Mutating a nanobody against a Halomonadaceae esterase

The target is an esterase from the bacterial family Halomonadaceae, possibly a single domain of the enzyme. The site is a helical surface with a neighbouring loop and strand.

Target sequence: MNDHANAVDNVLYLHGFNSHPGSAKAELTRRACEQARPRPRFIAPALSHHPGPAWQTAQEVMSTLTGRTMVIGSSMGGFLAMGLARTHDVASVVLINPAVDPLKIALERMGAEIEHVETGEMFVIDESFADALREQQAEVVNAERFLVLLGSEDEILDYRQALEMLEGSRFVINEGDDHGLSRYPELLSTVLAHGGLTLPEDFNPVP

Starting nanobody, 113 residues: EVQLVESGGGVVQPGGSLRLSCVASRITGDIDVMAWYRQTPGNQRDWLATIIDDGDTAYADSVKGRFTVSRDNAKNTVYLQMNSLRPEDTALYYCRDSTYDYWGQGTLVTVSS

Predicted starting complex, target first:
């Protein structure tokens, strides 16, 4: 009767493009995991802006995790989470406004110069960036493992692409919400439950 | 500036052991993911092992049971203990700071009779 065996042991959080593991959603997720029952291990690696090294890091960290893992990915981190779900033993996946076709965006922005928000390093969206995305693009498999959180007014990514590409997933469409998914705090209990975890009644989302 | 410096490479006979070191000149308190790779001429770098800030580790199948990654946070150093070395372990060995995607210059290991 006790379903403890279905609870994930680990939560792996993958942040988006030109973001960092201390972002608002990542920190909120960390706080939720710290108070969850049972309490999972939470890890959120810093990921390169470049999808090649970012994918390498995601795989490295995933390989250190023993037991059942829920992978949570935001935007570009969602693209990486989809890749891990295809290539590793991932128990469940949460996607937050995922970039399901980031190659198209990269090709449209070829040559753009961007400053890394954390390090100040300048980088360019170039052919190596696009090549890495081509190599990482994969069919979605076992979509039933996926919980997909979408804002219907996402100004960066057309949420309907996710509906098409992730058919068979559980969708939560947040009417009127944008790419930042401002309603994410209201979804935390649903996110944790997708990993077999319980958010306590007295959870404090404010840091 | 972040700098990774590998050392400990050399020539060793088959069945021998070496311990590689990787010293980092910068640590900021961020999540610290460190890895070892190796490269033979004309090939891409092969992942060998990863160690994360809480001490958890992972290994490639080709080295599991023979290689051990460890860390000494007081010295900002990561180690690769290599035992039961084989001629096919001959390579240039690199340390990677996976958090920031920095690489060292490499240290050469030659396993030869």
């Amino acid at each position: 009767m006790n379903d403890h065996a279905n609870a994930v042991d680990n939560v792996l959080y993958l942040h988006g493009f030109n973001s960092h593991p201390g972002s608002a959603k990542a920190e909120l997720t960390r706080r939720a995991c710290e108070q969850a029952r049972p309490r999972p291990r939470f890890i959120a690696p810093a990921l390169s802006h470049h999808p090649g090294p970012a994918w390498q890091t995601a795989q490295e960290v995933m390989s250190t995790l023993t037991g059942r893992t829920m992978v949570i990915g935001s935007s570009m981190g969602g693209f990486l989470a989809m890749g891990l779900a295809r290539t590793h033993d991932v128990a469940s996946v949460v996607l937050i406004n995922p970039a399901v076709d980031p190659l198209k965006i990269a090709l449209e922005r070829m040559g753009a110069e961007i400053e890394h928000v954390e390090t100040g390093e300048m980088f360019v969206i170039d052919e190596s960036f696009a090549d890495a995305l081509r190599e990482q693009q994969a069919e979605v498999v076992n979509a039933e493992r996926f919980l997909v959180l979408l804002g219907s007014e996402d100004e960066i990514l057309d949420y309907r692409q996710a509906l098409e590409m992730l058919e068979g997933s559980r969708f939560v469409i947040n009417e009127g919400d944008d790419h930042g998914l401002s309603r994410y705090p209201e979804l935390l209990s649903t996110v944790l439950a997708h990993g077999g975890l319980t958010l306590p009644e007295d959870f404090n989302p404010v840091p | 500036e972040v700098q990774l410096v590998e050392s400990g490479g050399g020539v060793v006979q088959p069945g021998g052991s070496l311990r590689l070191s990787c010293v980092a000149s910068r640590i900021t308190g961020d999540i610290d993911v460190m890895a070892w790779y190796r490269q033979t001429p004309g090939n891409q770098r092969d992942w060998l092992a990863t160690i994360i800030d809480d001490g958890d580790t992972a290994y490639a199948d080709s080295v599991k049971g023979r290689f051990t990654v460890s860390r000494d946070n007081a010295k900002n150093t990561v180690y690769l203990q290599m035992n039961s070395l084989r001629p096919e372990d001959t390579a240039l060995y690199y340390c990677r700071d996976s958090t920031y995607d920095y690489w060292g210059q490499g240290t050469l290991v030659t396993v030869s009779s």

All structures and changes in binding described here are computed, not measured. Residues are numbered sequentially along each chain, without an antibody scheme. Each step mutates the parent sequence, meaning the best nanobody so far.

1. Q: Thr99 in the binder's CDR3 grazes target Ala46. What does T99S do? A: Computed binding goes up, and the mutation is kept. Ser99 brushes target Ala46 and Leu47, while binder Thr50 gains a hydrogen bond to target Glu60. Shedding a methyl group may let the binder settle more closely.

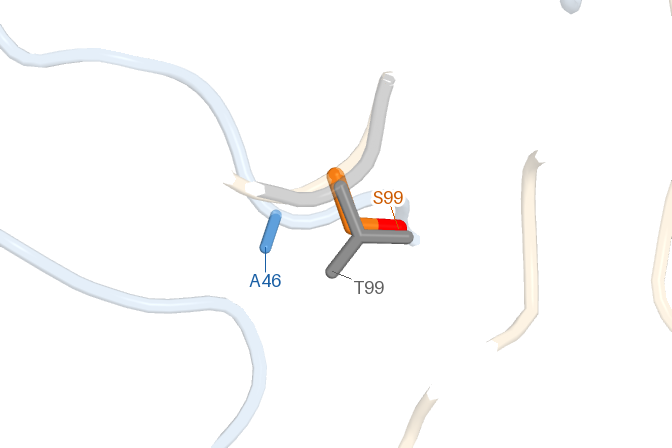
T99S beside target Ala46, with the old side chain gray, the new one orange and the target blue. Throughout, dashed lines are the polar contacts of just the one model drawn; the description keeps to bonds found in a majority of the models.

2. Q: Ile52 in CDR2 rests against target Thr64. How does I52F fare? A: Predicted affinity is much lower, and no reliable binding pose emerges. The rigid ring is probably too bulky here. Ile52 stays.

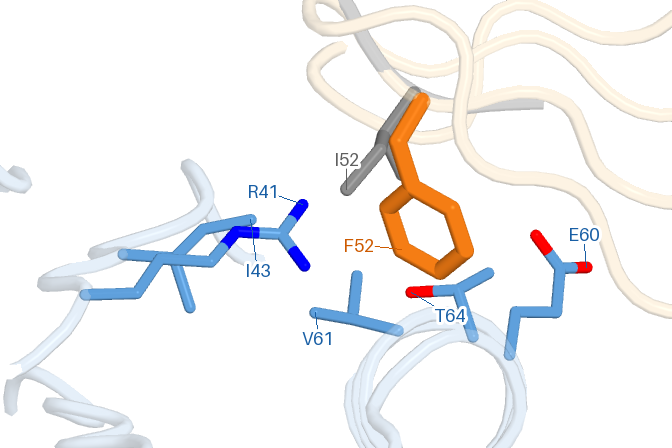
I52F overlaid on the parent pose, near target Arg41, Val61 and Thr64.

3. Q: In CDR2, Ile52 packs against target Thr64, which the binder's Thr57 only skims. What follows from I52L+T57A? A: Predicted affinity is higher, and both mutations carry forward. Leu52 and Ala57 make much the same contacts as before. Leucine may fit better, but neither mutation can be credited alone.

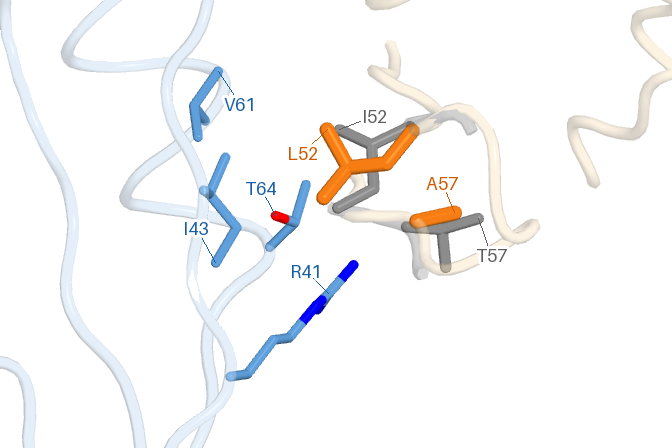
I52L+T57A with target Arg41, Ile43, Val61 and Thr64.

4. Q: Val33 in CDR1 contacts target Val61, and Asp101 in CDR3 contacts target Pro53. What happens with V33L+D101I? A: Computed binding goes down sharply, so the pair is dropped. With no dependable pose, crowding by leucine and loss of the aspartate's charge both remain possible causes.

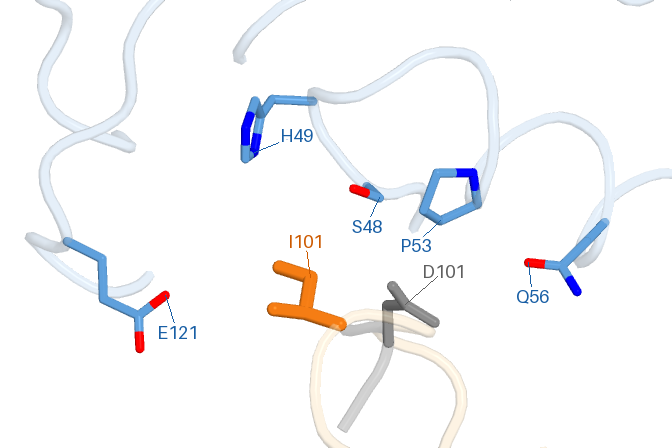
D101I overlaid on the parent pose, near target Pro53 and Gln56.

5. Q: Binder Ala57 lightly touches target Thr64, while Tyr100 in CDR3 lies against target Ala46 and Thr119. What is the effect of A57T+Y100N? A: Predicted affinity is far lower, the pose is uncertain, and neither mutation is kept. Earlier designs tolerate threonine at 57, so losing the tyrosine ring is the likelier cause, though it is not tested alone.

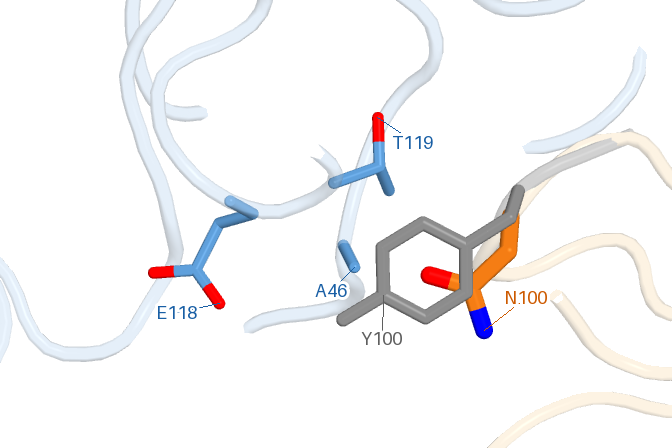
Y100N overlaid on the parent pose, near target Ala46, Glu118 and Thr119.

6. Q: Binder Leu52 sits against target Thr64, and Tyr102 in CDR3 hydrogen-bonds to target Glu121. How does L52W+Y102K compare? A: Computed binding goes down steeply, and the parent sequence stands. The binder adopts a different pose, where Trp52 meets target Asp9, Pro40 and Arg41 and hydrogen-bonds to Asn10, while Lys102 finds no lasting partner. As in step 2, an aromatic ring may not fit at 52, although losing Tyr102 could also matter.

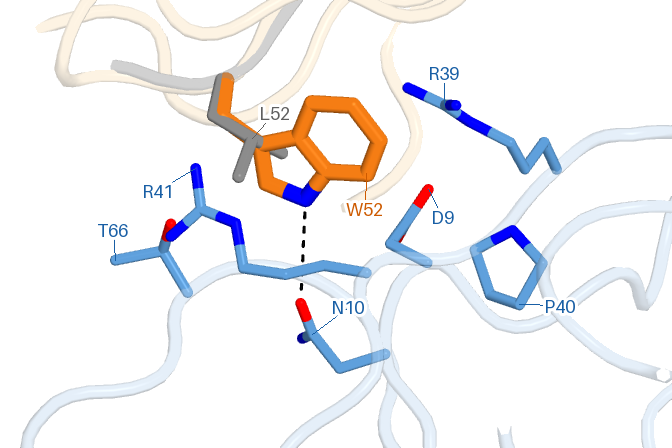
L52W with the old binder overlaid on the new pose, near target Asp9, Asn10, Pro40 and Arg41.

7. Q: Arg96 in CDR3 forms a salt bridge with target Glu60, hydrogen-bonds to target Thr57 and the Pro53 backbone, and leans on Gln56. Binder Tyr100 contacts target Ala46 and Thr119. What does R96W+Y100F do? A: Predicted affinity is much lower, with no convincing pose, and both are discarded. Tryptophan cannot reproduce arginine's charged network, a plausible cause, but the missing tyrosine hydroxyl cannot be ruled out.

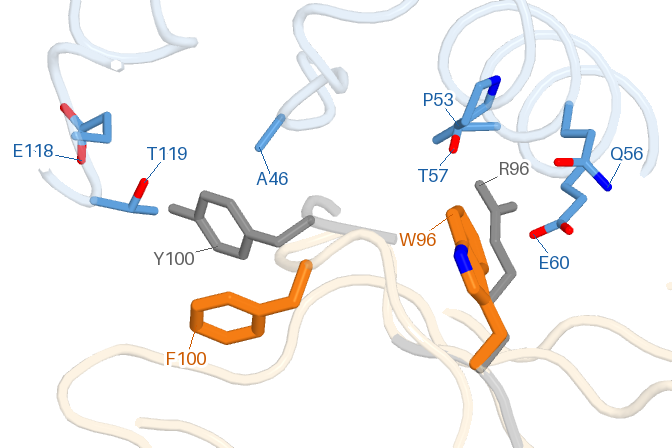
R96W+Y100F overlaid on the parent pose, near target Ala46, Pro53, Thr57, Glu60 and Thr119.

8. Q: Ala58 in CDR2 nestles against target Ser63 and Thr64. What comes of A58G? A: Computed binding goes up, and Gly58 joins the parent sequence. It only grazes those residues, but the binder's framework gains packing, Tyr37 against target Gln56 and Trp47 against target Ser63. Removing the methyl group may let the framework approach the helix.

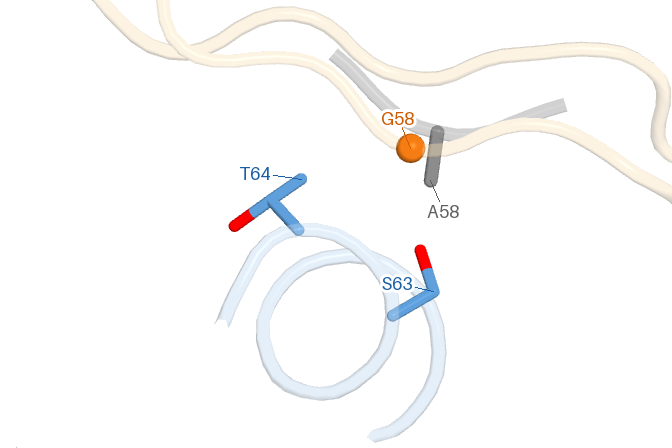
A58G beside target Ser63 and Thr64.

9. Q: Binder Ser99 brushes target Ala46, Leu47 and Ser48. How does S99K fare? A: Predicted affinity is far lower, so serine stays. Lys99 packs against target Ala46, but binder Thr50 loses its hydrogen bond to target Glu60. Together with step 1, this suggests that bulk at 99 shifts the binder on the helix.

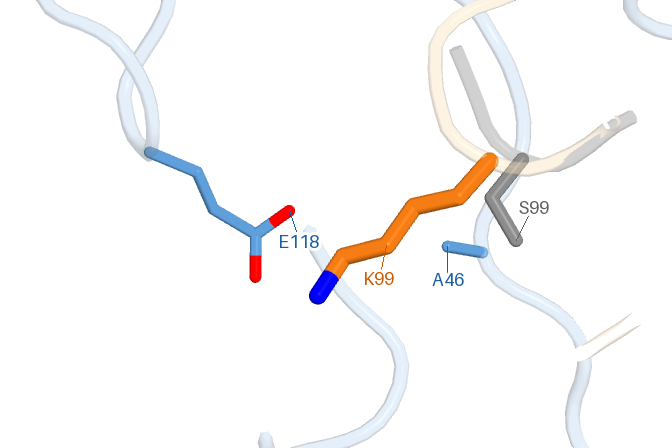
S99K with target Ala46 and Glu118.

10. Q: Thr50 in CDR2 hydrogen-bonds to target Glu60 and packs against both it and Thr64. What happens with T50N? A: Computed binding goes down a long way, and the mutation is rejected. The binder cannot be placed with confidence. Asparagine can also donate hydrogen bonds, so threonine's compact, branched shape probably matters.

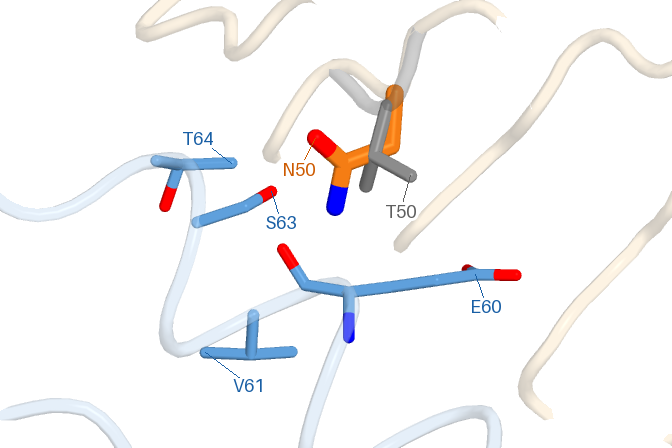
T50N overlaid on the parent pose, near target Glu60 and Thr64.

11. Q: In CDR1, Ile31 has no persistent target contact, and Val33 touches target Val61. What follows from I31L+V33I? A: Predicted affinity is higher, and both are kept. Leu31 still lacks a steady partner, while Ile33 packs against target Pro45. Binder Tyr37 loses its packing and a hydrogen bond with target Gln56, and binder Leu52 loses contact with target Val61. These contacts do not explain the gain or show which mutation supplies it.

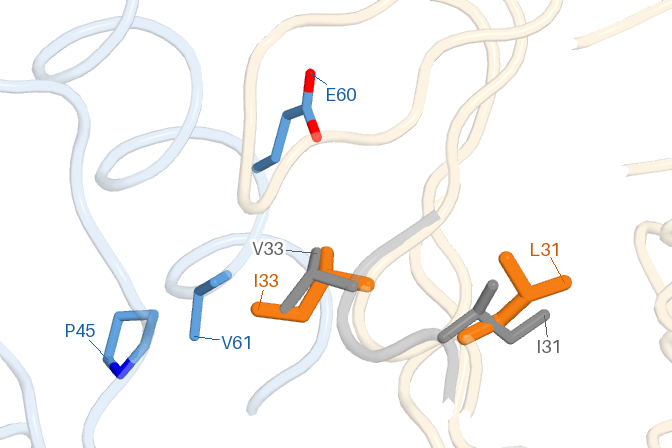
I31L+V33I with target Pro45, Glu60 and Val61.

12. Q: Asp54 in CDR2 forms a salt bridge with target Arg41. What does D54S do? A: Computed binding goes down, and aspartate is retained. Ser54 makes no stable contact, and binder Asp56 stops packing against Arg41. The two aspartates probably hold that arginine together.

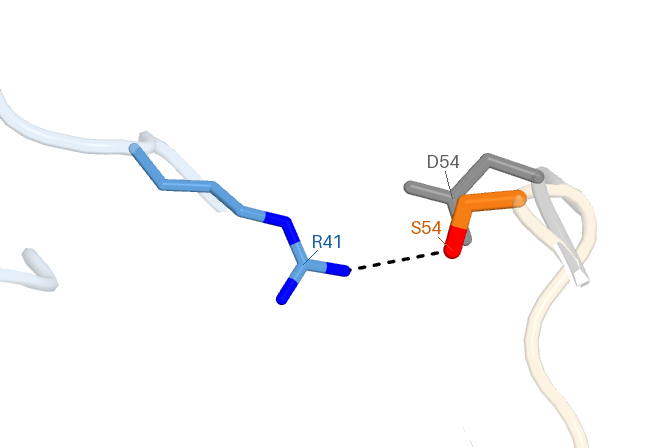
D54S beside target Arg41.

13. Q: Binder Asp101 rests on target Pro53. How does D101N compare? A: Predicted affinity is lower, leaving the parent sequence unchanged. Asn101 still rests on Pro53, so the contacts offer no explanation. The negative charge may help organize CDR3.

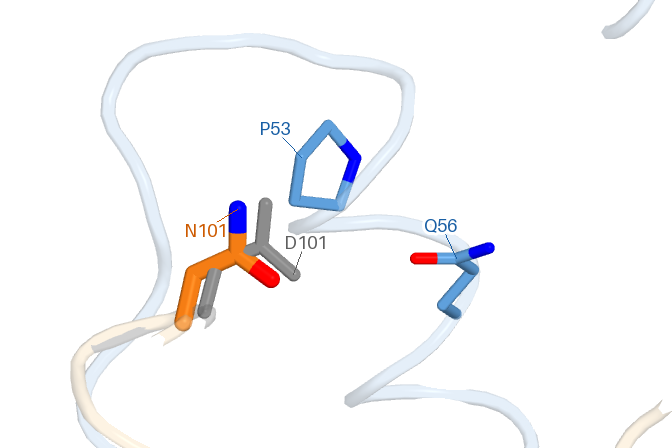
D101N with target Pro53 and Gln56.

14. Q: Binder Gly58 skims target Ser63 and Thr64, while binder Arg96 bonds to target Pro53, Thr57 and Glu60. What is the effect of G58T+R96Q? A: Computed binding goes down heavily, no trustworthy pose appears, and the pair is dropped. Glutamine cannot form the salt bridge, and threonine adds bulk where step 8 favors less, so either could be responsible.

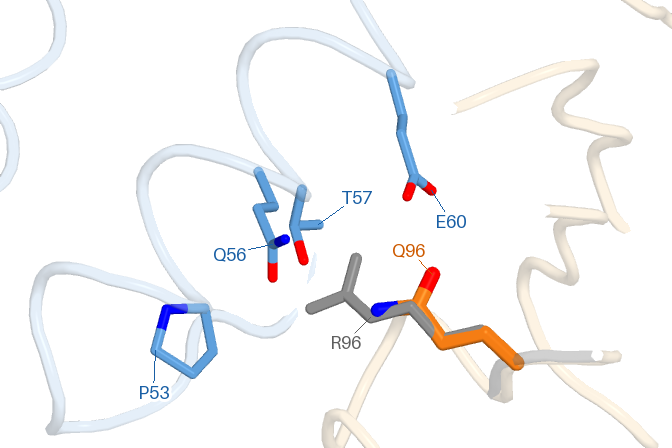
R96Q overlaid on the parent pose, near target Pro53, Thr57 and Glu60.

15. Q: Ser98 in CDR3 hydrogen-bonds to target Glu60 and, through its backbone, to target Thr57. What comes of S98R? A: Predicted affinity is much lower, without a settled pose, and serine stays. Although arginine complements glutamate in charge, it probably lacks room and may compete with binder Arg96.

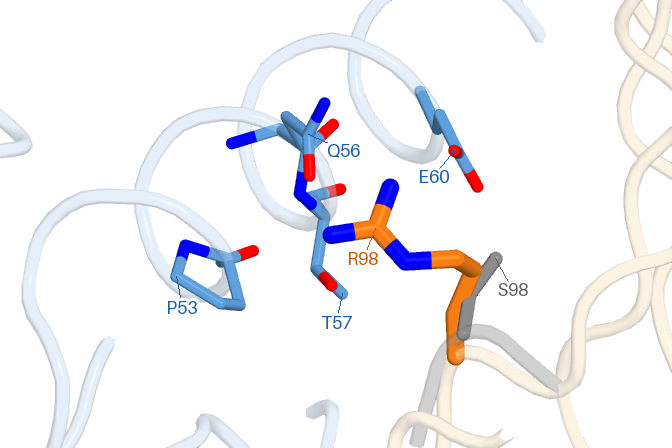
S98R overlaid on the parent pose, near target Thr57 and Glu60.

The best design comes from step 11 and carries I31L+V33I+I52L+T57A+A58G+T99S. Its predicted affinity is far higher than that of the starting nanobody, and its interface is modelled with confidence.

Final sequence: EVQLVESGGGVVQPGGSLRLSCVASRITGDLDIMAWYRQTPGNQRDWLATILDDGDAGYADSVKGRFTVSRDNAKNTVYLQMNSLRPEDTALYYCRDSSYDYWGQGTLVTVSS

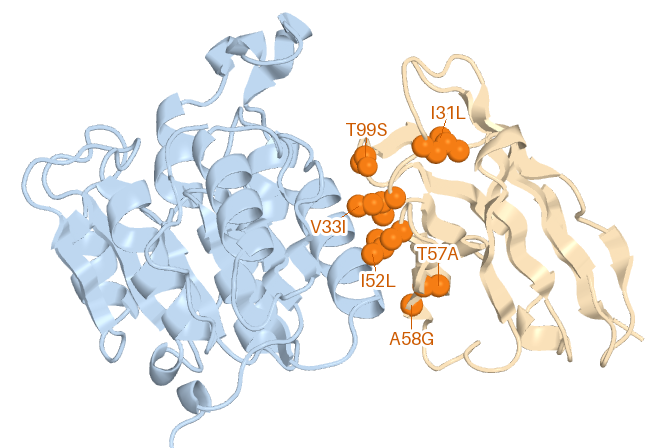
The final complex, with the target pale blue, the binder pale orange and side chains that differ from the start as orange spheres.

The predictions favor a binder that surrounds target Glu60 with polar partners: a salt bridge from Arg96 and hydrogen bonds from Tyr37, Thr50 and Ser98, with Trp47 packed alongside. Binder Arg96 and Ser98 also hold target Thr57. Aspartates suit binder positions 54 and 56, facing target Arg41, and position 101, against target Pro53.

Around this core, they favor aliphatic side chains at binder positions 52 and 33, against target Thr64 and Pro45 respectively, along with glycine at 58 and serine at 99. They argue against aromatic rings at 52, long basic side chains at 98 or 99, asparagine at 50, and removing the charge at 54 or 101. Keeping binder Arg96, Tyr100 and Tyr102 also looks prudent, although each is changed only alongside another mutation.